Biochemist: The target is an alpha-D-phosphohexomutase C-terminal domain-containing protein.

Its sequence is: MSLRTSAPQVKTTSGEINRTVNDPAAVLKSITAHYQPQTPRYDDCDGVSLEFANWRFNLRTSNTEPLLRLNVETRGDAKLLATKTDELLALIAARRAM

The starting minibinder is: VSKALLVELLRELLARLRRKGLSRFAELAEFALRRVERAENVEAAPIYRLAVWAIGNSERIEAGDEETYRELERRKREAEQ

A model of the two together, with the target as the first chain:
């Protein structure tokens, strides 16, 4: 589920970023737990989506590859997008060998 | 990303870069580490973007990728005051 806005505007997105990890399900669970103290809205219809006040991300596993697929979105805020995308990629990298 | 986690990850990256003889990358990782160690609020510090980016791109850094080195240098200049 995409970010909601009160006015029409173009969402700023990372696009799909893929990262290889040893145990995608464990990494997904660990990253979800990392963000829970920020009390995001949670949705698991397609992998896991966490939605925050000004940004969201979706993180999915692959059935066939040891792979995480990341998408990050903000409401037109390119700096926030870059910061949160960099942050998520660091968290995935830290957990690659799990 | 907490200060403690960034310090841990940067120290590990620095150790690997030194073992591989990637001296110029090691210098940039050490620059990031020292700035992170000094920051009271690491997420608000100018170094934050370089530090998280370096960790997220550690595979390219450890491969000695020239474009990644240039990006690290650019981010270092942005983080300097």
């Amino acid at each position: 589920m995409s970010l909601r806005t009160s006015a029409p505007q173009v969402k700023t997105t990372s696009g799909e970023i893929n990262r290889t990890v040893n145990d995608p399900a464990a990494v997904l669970k660990s990253i979800t737990a990392h963000y829970q103290p920020q009390t995001p809205r949670y949705d698991d219809c397609d992998g896991v989506s966490l939605e925050f006040a000004n940004w969201r991300f979706n993180l999915r596993t692959s059935n066939t590859e040891p792979l995480l697929r990341l998408n990050v979105e903000t409401r037109g805020d390119a700096k926030l997008l870059a910061t949160k995308t960099d942050e998520l990629l660091a968290l995935i990298a830290a957990r690659r060998a799990m | 990303v907490s200060k403690a986690l960034l310090v841990e990850l940067l120290r590990e990256l620095l150790a690997r870069l030194r073992r591989k003889g990637l001296s110029r990358f090691a210098e940039l990782a050490e620059f990031a580490l020292r700035r992170v160690e000094r920051a009271e609020n690491v997420e608000a510090a100018p170094i934050y973007r370089l530090a998280v980016w370096a960790i997220g791109n550690s595979e390219r850094i450890e491969a000695g990728d020239e474009e990644t080195y240039r990006e690290l240098e650019r981010r270092k200049r942005e983080a300097e005051q």

Structural biologist: Every structure and effect we discuss comes from a model's prediction of the interface, not from measurement.

Biochemist: What happens with W53R and I55M together?

Structural biologist: Both sit in binder helix 3, where W53 grazes the target's D86 and I55 rests on its A90. The pair is a large predicted loss. The model finds no reliable binding arrangement, and this candidate cannot separate the two effects.

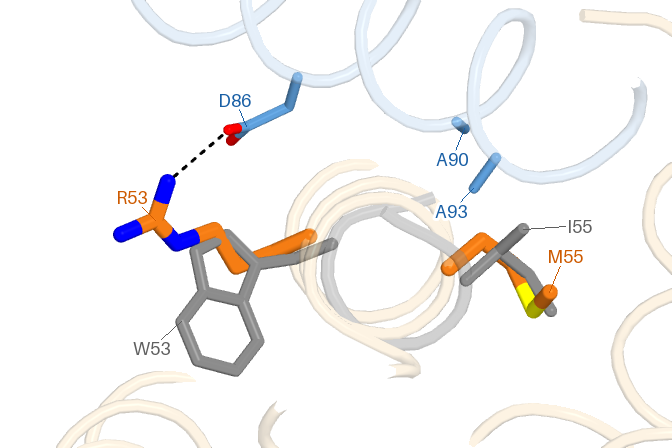
Binder mutations W53R and I55M near target D86, A90 and A93, with old side chains gray, new ones orange and target residues blue. Here and below, any dashes link polar atoms that lie close in one sampled model; a bond that most other predictions lack is treated as absent in the text.

Biochemist: And R49N, in the same helix?

Structural biologist: R49 lies against the target's A82 and T83 and forms a salt bridge with its D86. This candidate is far less likely to bind, by the model. No dependable placement emerges, perhaps because asparagine lacks arginine's reach and charge.

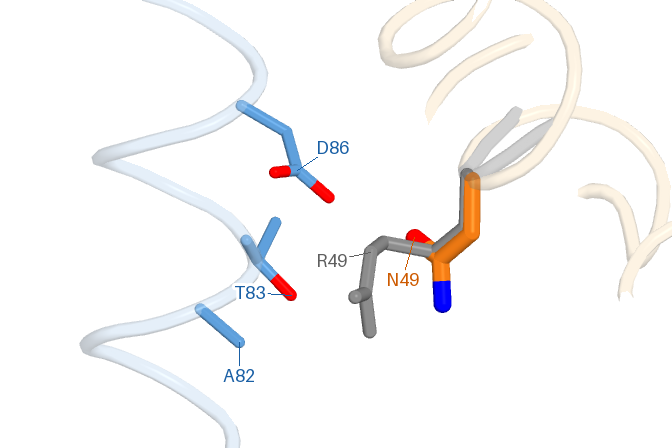
R49N laid onto the earlier design's pose, with target A82, T83 and D86.

Biochemist: What about V1Y with E59D?

Structural biologist: V1, at the binder's N-terminus, touches target E87 and L91, while E59 in helix 3 leans on target R96 and pairs with its charge. Together they are predicted to be very harmful, leaving the complex uncertain. Tyrosine may be too bulky, aspartate too short, or both.

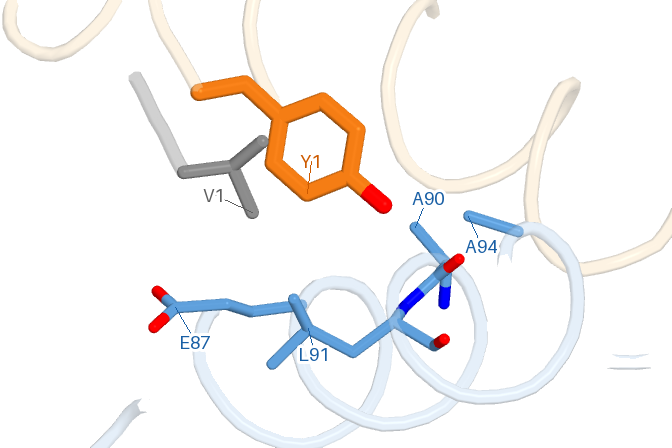
V1Y with target E87, A90, L91 and A94.

Biochemist: How do Y48Q and E59G fare?

Structural biologist: Y48, in helix 3, hydrogen-bonds to target E87, and E59 has its bridge to target R96. The predicted loss is large, with no trustworthy pose. Glutamine gives up the aromatic ring, while glycine removes the charge and may loosen the helix; either could matter.

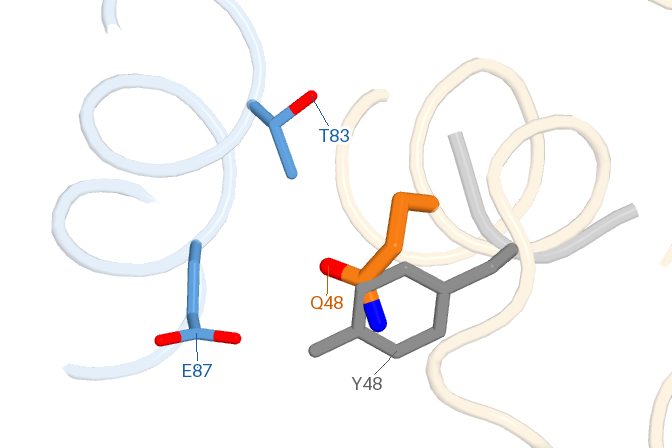
Y48Q overlaid on the earlier pose, beside target T83 and E87.

Biochemist: And V1S alone?

Structural biologist: Replacing the valine that meets target E87 and L91 is predicted to be very harmful. The model cannot place the binder confidently. Small, polar serine is probably a poor partner for that leucine.

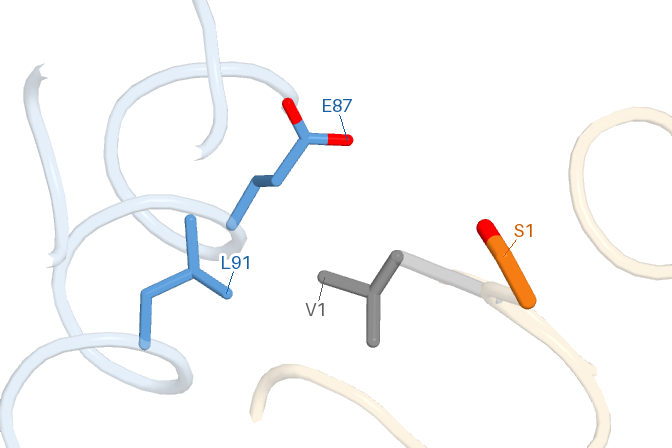
V1S superimposed on the earlier pose, with target E87 and L91.

Biochemist: What does V52R do?

Structural biologist: V52, in helix 3, nestles against target D86 and E87. By the model, the candidate is much less likely to bind, and it has no settled position. Those acids might seem to invite arginine, but the space probably cannot hold it.

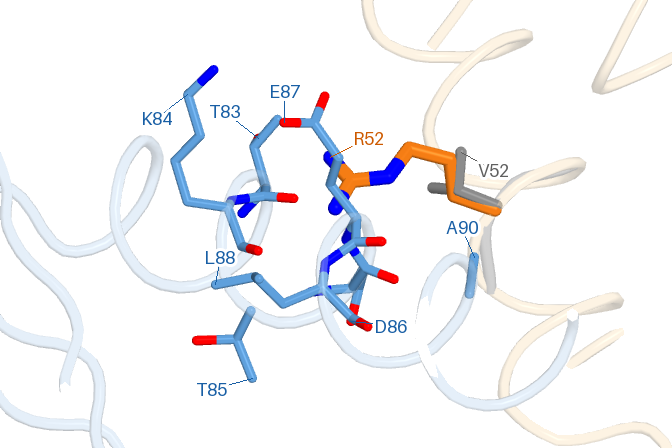
V52R laid onto the earlier pose, among target residues including T83, D86, E87 and A90.

Biochemist: What about G56A?

Structural biologist: G56, also in helix 3, only brushes target L89, A90 and A93. This is a predicted gain, and the candidate becomes the current lead. Alanine sits against target D86, L89 and A90, although binder R49 loses its packing on target T83 and its bridge to D86. The added methyl plausibly fills a small gap and steadies the helix.

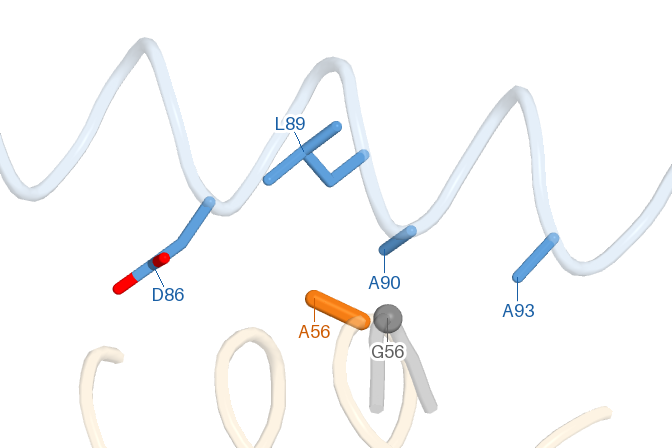
G56A with target D86, L89, A90 and A93.

Biochemist: On that background, what do I55L and E59D do?

Structural biologist: I55 contacts target A90, and E59 pairs with target R96. The result is a large predicted loss. Leucine still reaches A90, but aspartate has no stable partner, and the binder shifts, with its V1 leaving target E87 and L91. The shorter acid may be responsible, though neither mutation is isolated.

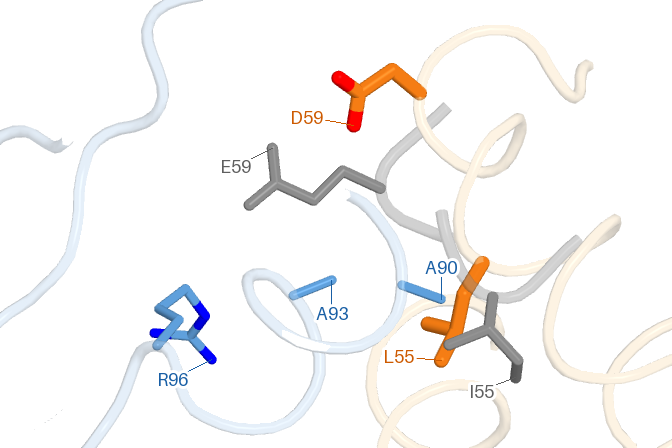
I55L and E59D with target A90, A93 and R96.

Biochemist: And W53R by itself?

Structural biologist: In the current lead, W53 rests on target D86. The mutation is predicted to be very harmful, even though arginine keeps that contact and adds a salt bridge. Binder Y48 and A56 lose their packing on target T83 and A90 respectively, so the charge pair may come at the expense of fit.

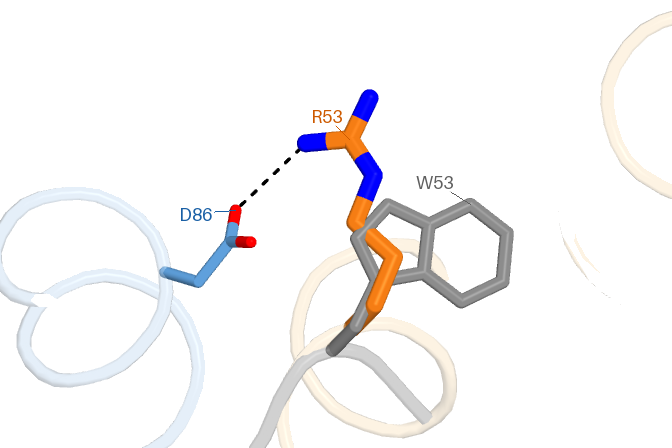
W53R beside target D86.

Biochemist: How does E43I fare?

Structural biologist: E43, in a binder loop, lies near the similarly charged target E87. The candidate is far less likely to bind, by the model. Isoleucine makes no lasting contact, and the same packing by binder Y48 and A56 disappears. Removing a repulsion would be expected to help, so the local contacts do not readily explain this.

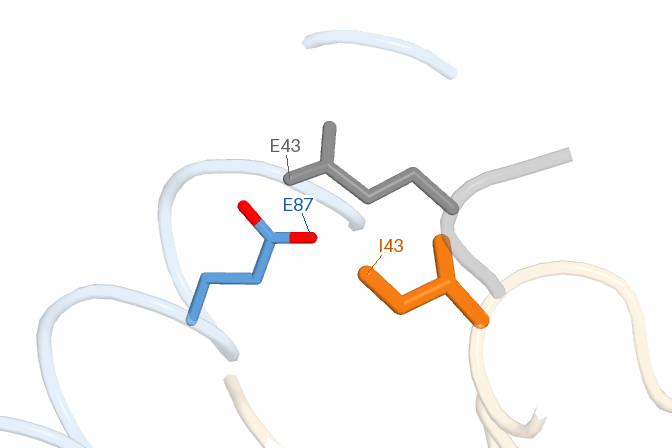
E43I with target E87.

Biochemist: What about L5F?

Structural biologist: L5, in binder helix 1, just reaches target L91. Phenylalanine is predicted to be helpful and joins G56A in the current lead. Its ring spreads over target A90, L91 and A94, probably covering this hydrophobic patch more fully, although binder V1 slips off target E87.

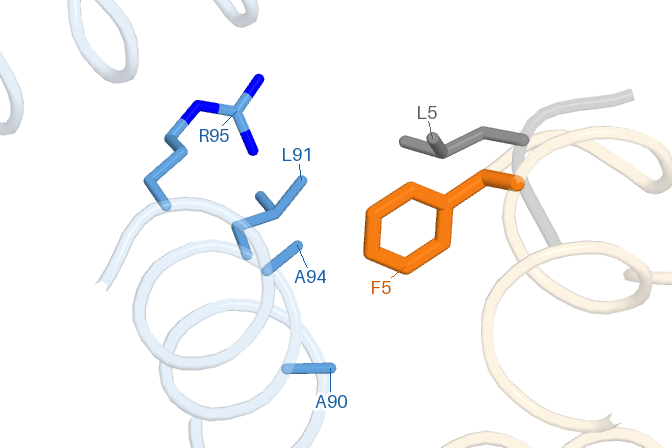
L5F with target A90, L91, A94 and R95.

Biochemist: What does E59V do?

Structural biologist: E59 holds the salt bridge to target R96. Valine brings a large predicted loss, and the binder's placement becomes unreliable. That suggests the charge pair matters, consistent with the candidates carrying aspartate or glycine here.

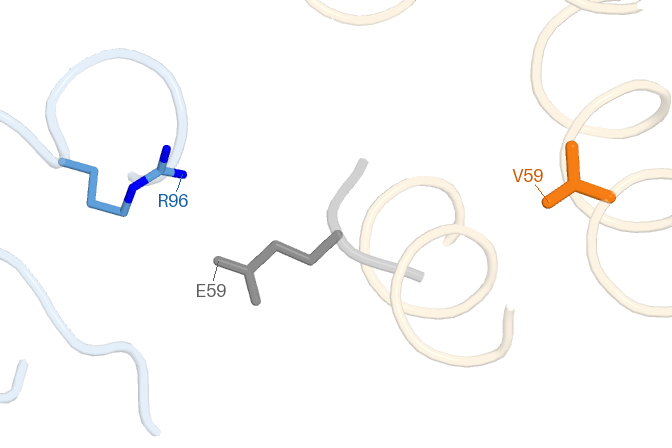
E59V overlaid on the earlier pose, beside target R96.

Biochemist: And A56F?

Structural biologist: A56 is tucked against target D86, L89 and A90. By the model, this candidate is much less likely to bind. No convincing complex forms, presumably because a ring overfills a space suited to a methyl.

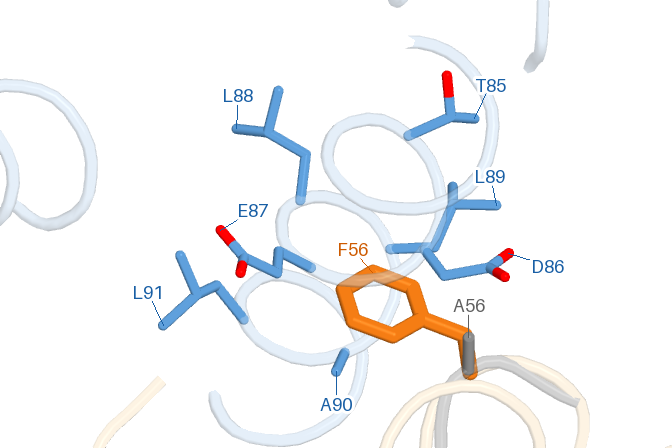
A56F laid onto the earlier pose, with target T85 through L91.

Biochemist: How about V1A?

Structural biologist: V1 now rests on target L91. Trimming it is predicted to be very harmful. Alanine only skims target H34 and E87, while other contacts come and go. Together with the serine result, this suggests that the position needs valine's hydrophobic bulk.

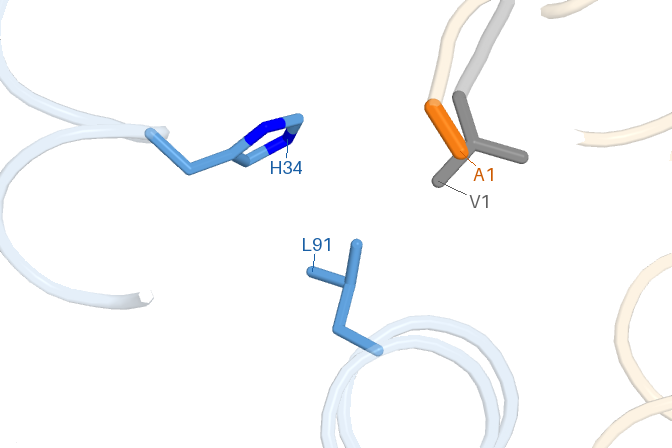
V1A with target H34 and L91.

Biochemist: What happens with F5M?

Structural biologist: F5 covers target A90, L91 and A94. The predicted loss is large. Methionine retains only L91, and binder V1 moves from that leucine to target E87. Like leucine at this position, a flexible methionine seems unable to match the ring's broad surface.

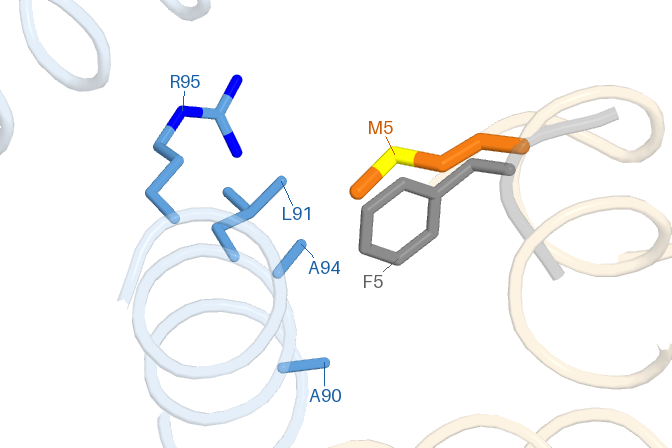
F5M with target A90, L91, A94 and R95.

Biochemist: And A56V?

Structural biologist: This replaces the alanine facing target D86, L89 and A90, and is predicted to be very harmful. The model settles on no clear pose. Even valine appears too wide, and its branching suits helices less well.

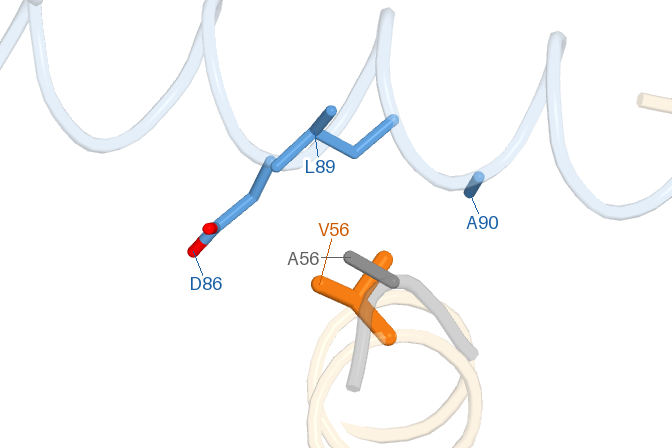
A56V superimposed on the earlier pose, with target D86, L89 and A90.

Biochemist: What about Y48S?

Structural biologist: Y48 both leans on target E87 and hydrogen-bonds to it. Serine makes the candidate far less likely to bind, by the model, and leaves its position unresolved. It keeps a hydroxyl, but probably cannot span the distance without the ring.

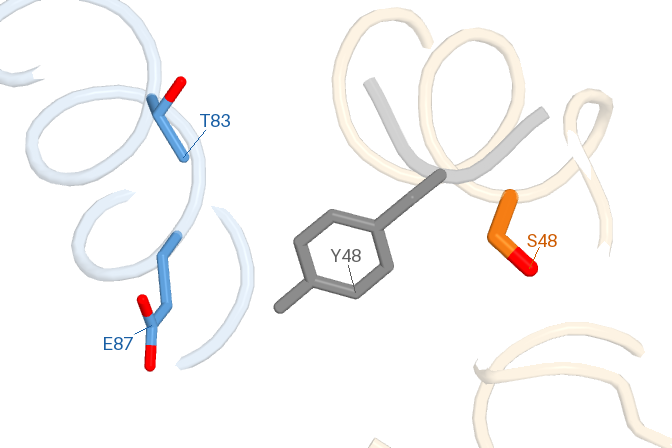
Y48S laid onto the earlier pose, with target T83 and E87.

Biochemist: How do S23P and W53F fare together?

Structural biologist: S23, in binder helix 2, has no regular target contact, and W53 now only grazes target D86. The pair gives a predicted gain, and both enter the current lead. P23 also lacks a partner, while F53 settles against D86. Binder R75 regains a salt bridge to that aspartate, and binder V1 and R49 add packing as L9 and Y48 lose some. The smaller ring may fit better, but the credit cannot be assigned to either mutation.

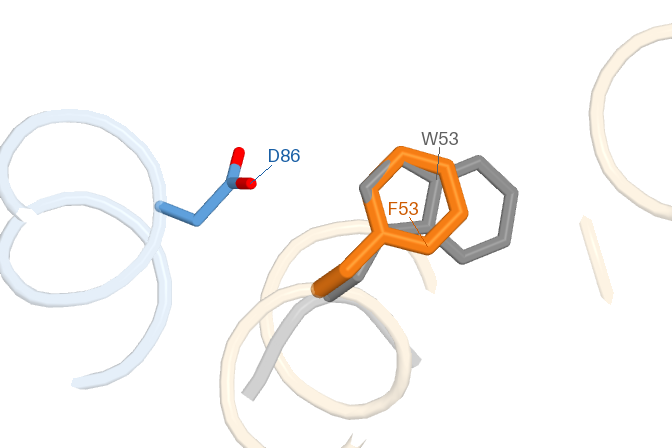
W53F beside target D86.

Biochemist: And L9F?

Structural biologist: L9, in binder helix 1, scarcely reaches target A94. The mutation is predicted to be harmless but about neutral, so the current lead stays. Phenylalanine meets A94 and binder A56 regains target A90, yet these extra contacts apparently add little.

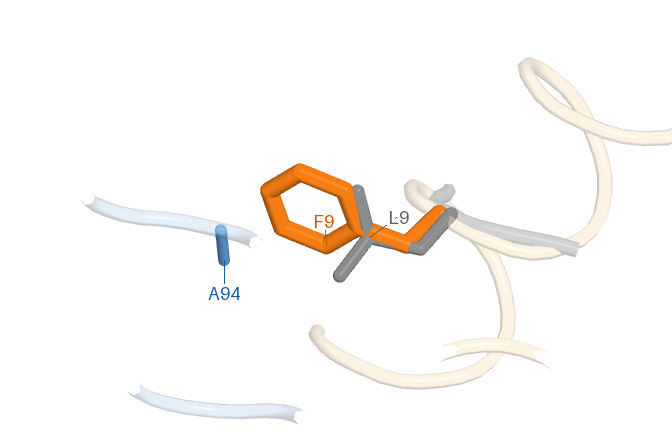
L9F beside target A94.

Biochemist: Which design comes out best overall?

Structural biologist: The one carrying L5F, S23P, W53F and G56A. By the model, it is far more likely to bind than the start, and its interface is confidently predicted.

Its sequence is: VSKAFLVELLRELLARLRRKGLPRFAELAEFALRRVERAENVEAAPIYRLAVFAIANSERIEAGDEETYRELERRKREAEQ

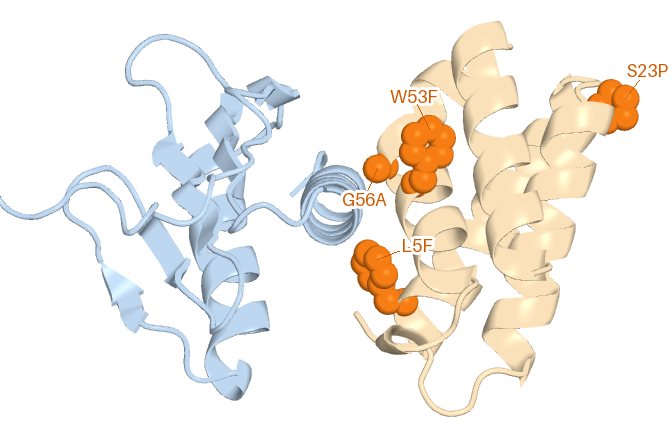
The whole final complex, with the target pale blue, the binder pale orange and side chains that differ from the start as orange spheres.

Biochemist: What does this target want from a binder?

Structural biologist: The predictions favor a close fit along the target helix bearing T83 to A94. Its hydrophobic patch of A90, L91 and A94 is best served by valine at binder position 1 and phenylalanine at 5, with I55 alongside. In the middle, the binder needs compact side chains, valine at 52 and alanine at 56, next to an aromatic ring at 53. Around these, polar groups need reach: binder Y48 to target E87, binder R49 to target T83, binder E59 to target R96 and binder R75 to target D86, though that last pairing is not probed by mutation.

The predictions disfavor enlarging binder position 56, shrinking 1, 5, 48 or 49, and giving up the glutamate at 59 or, for less clear reasons, at 43. They also argue against placing arginine at 52 or 53 simply because the target is acidic there, since shape seems to count for more than charge at those positions.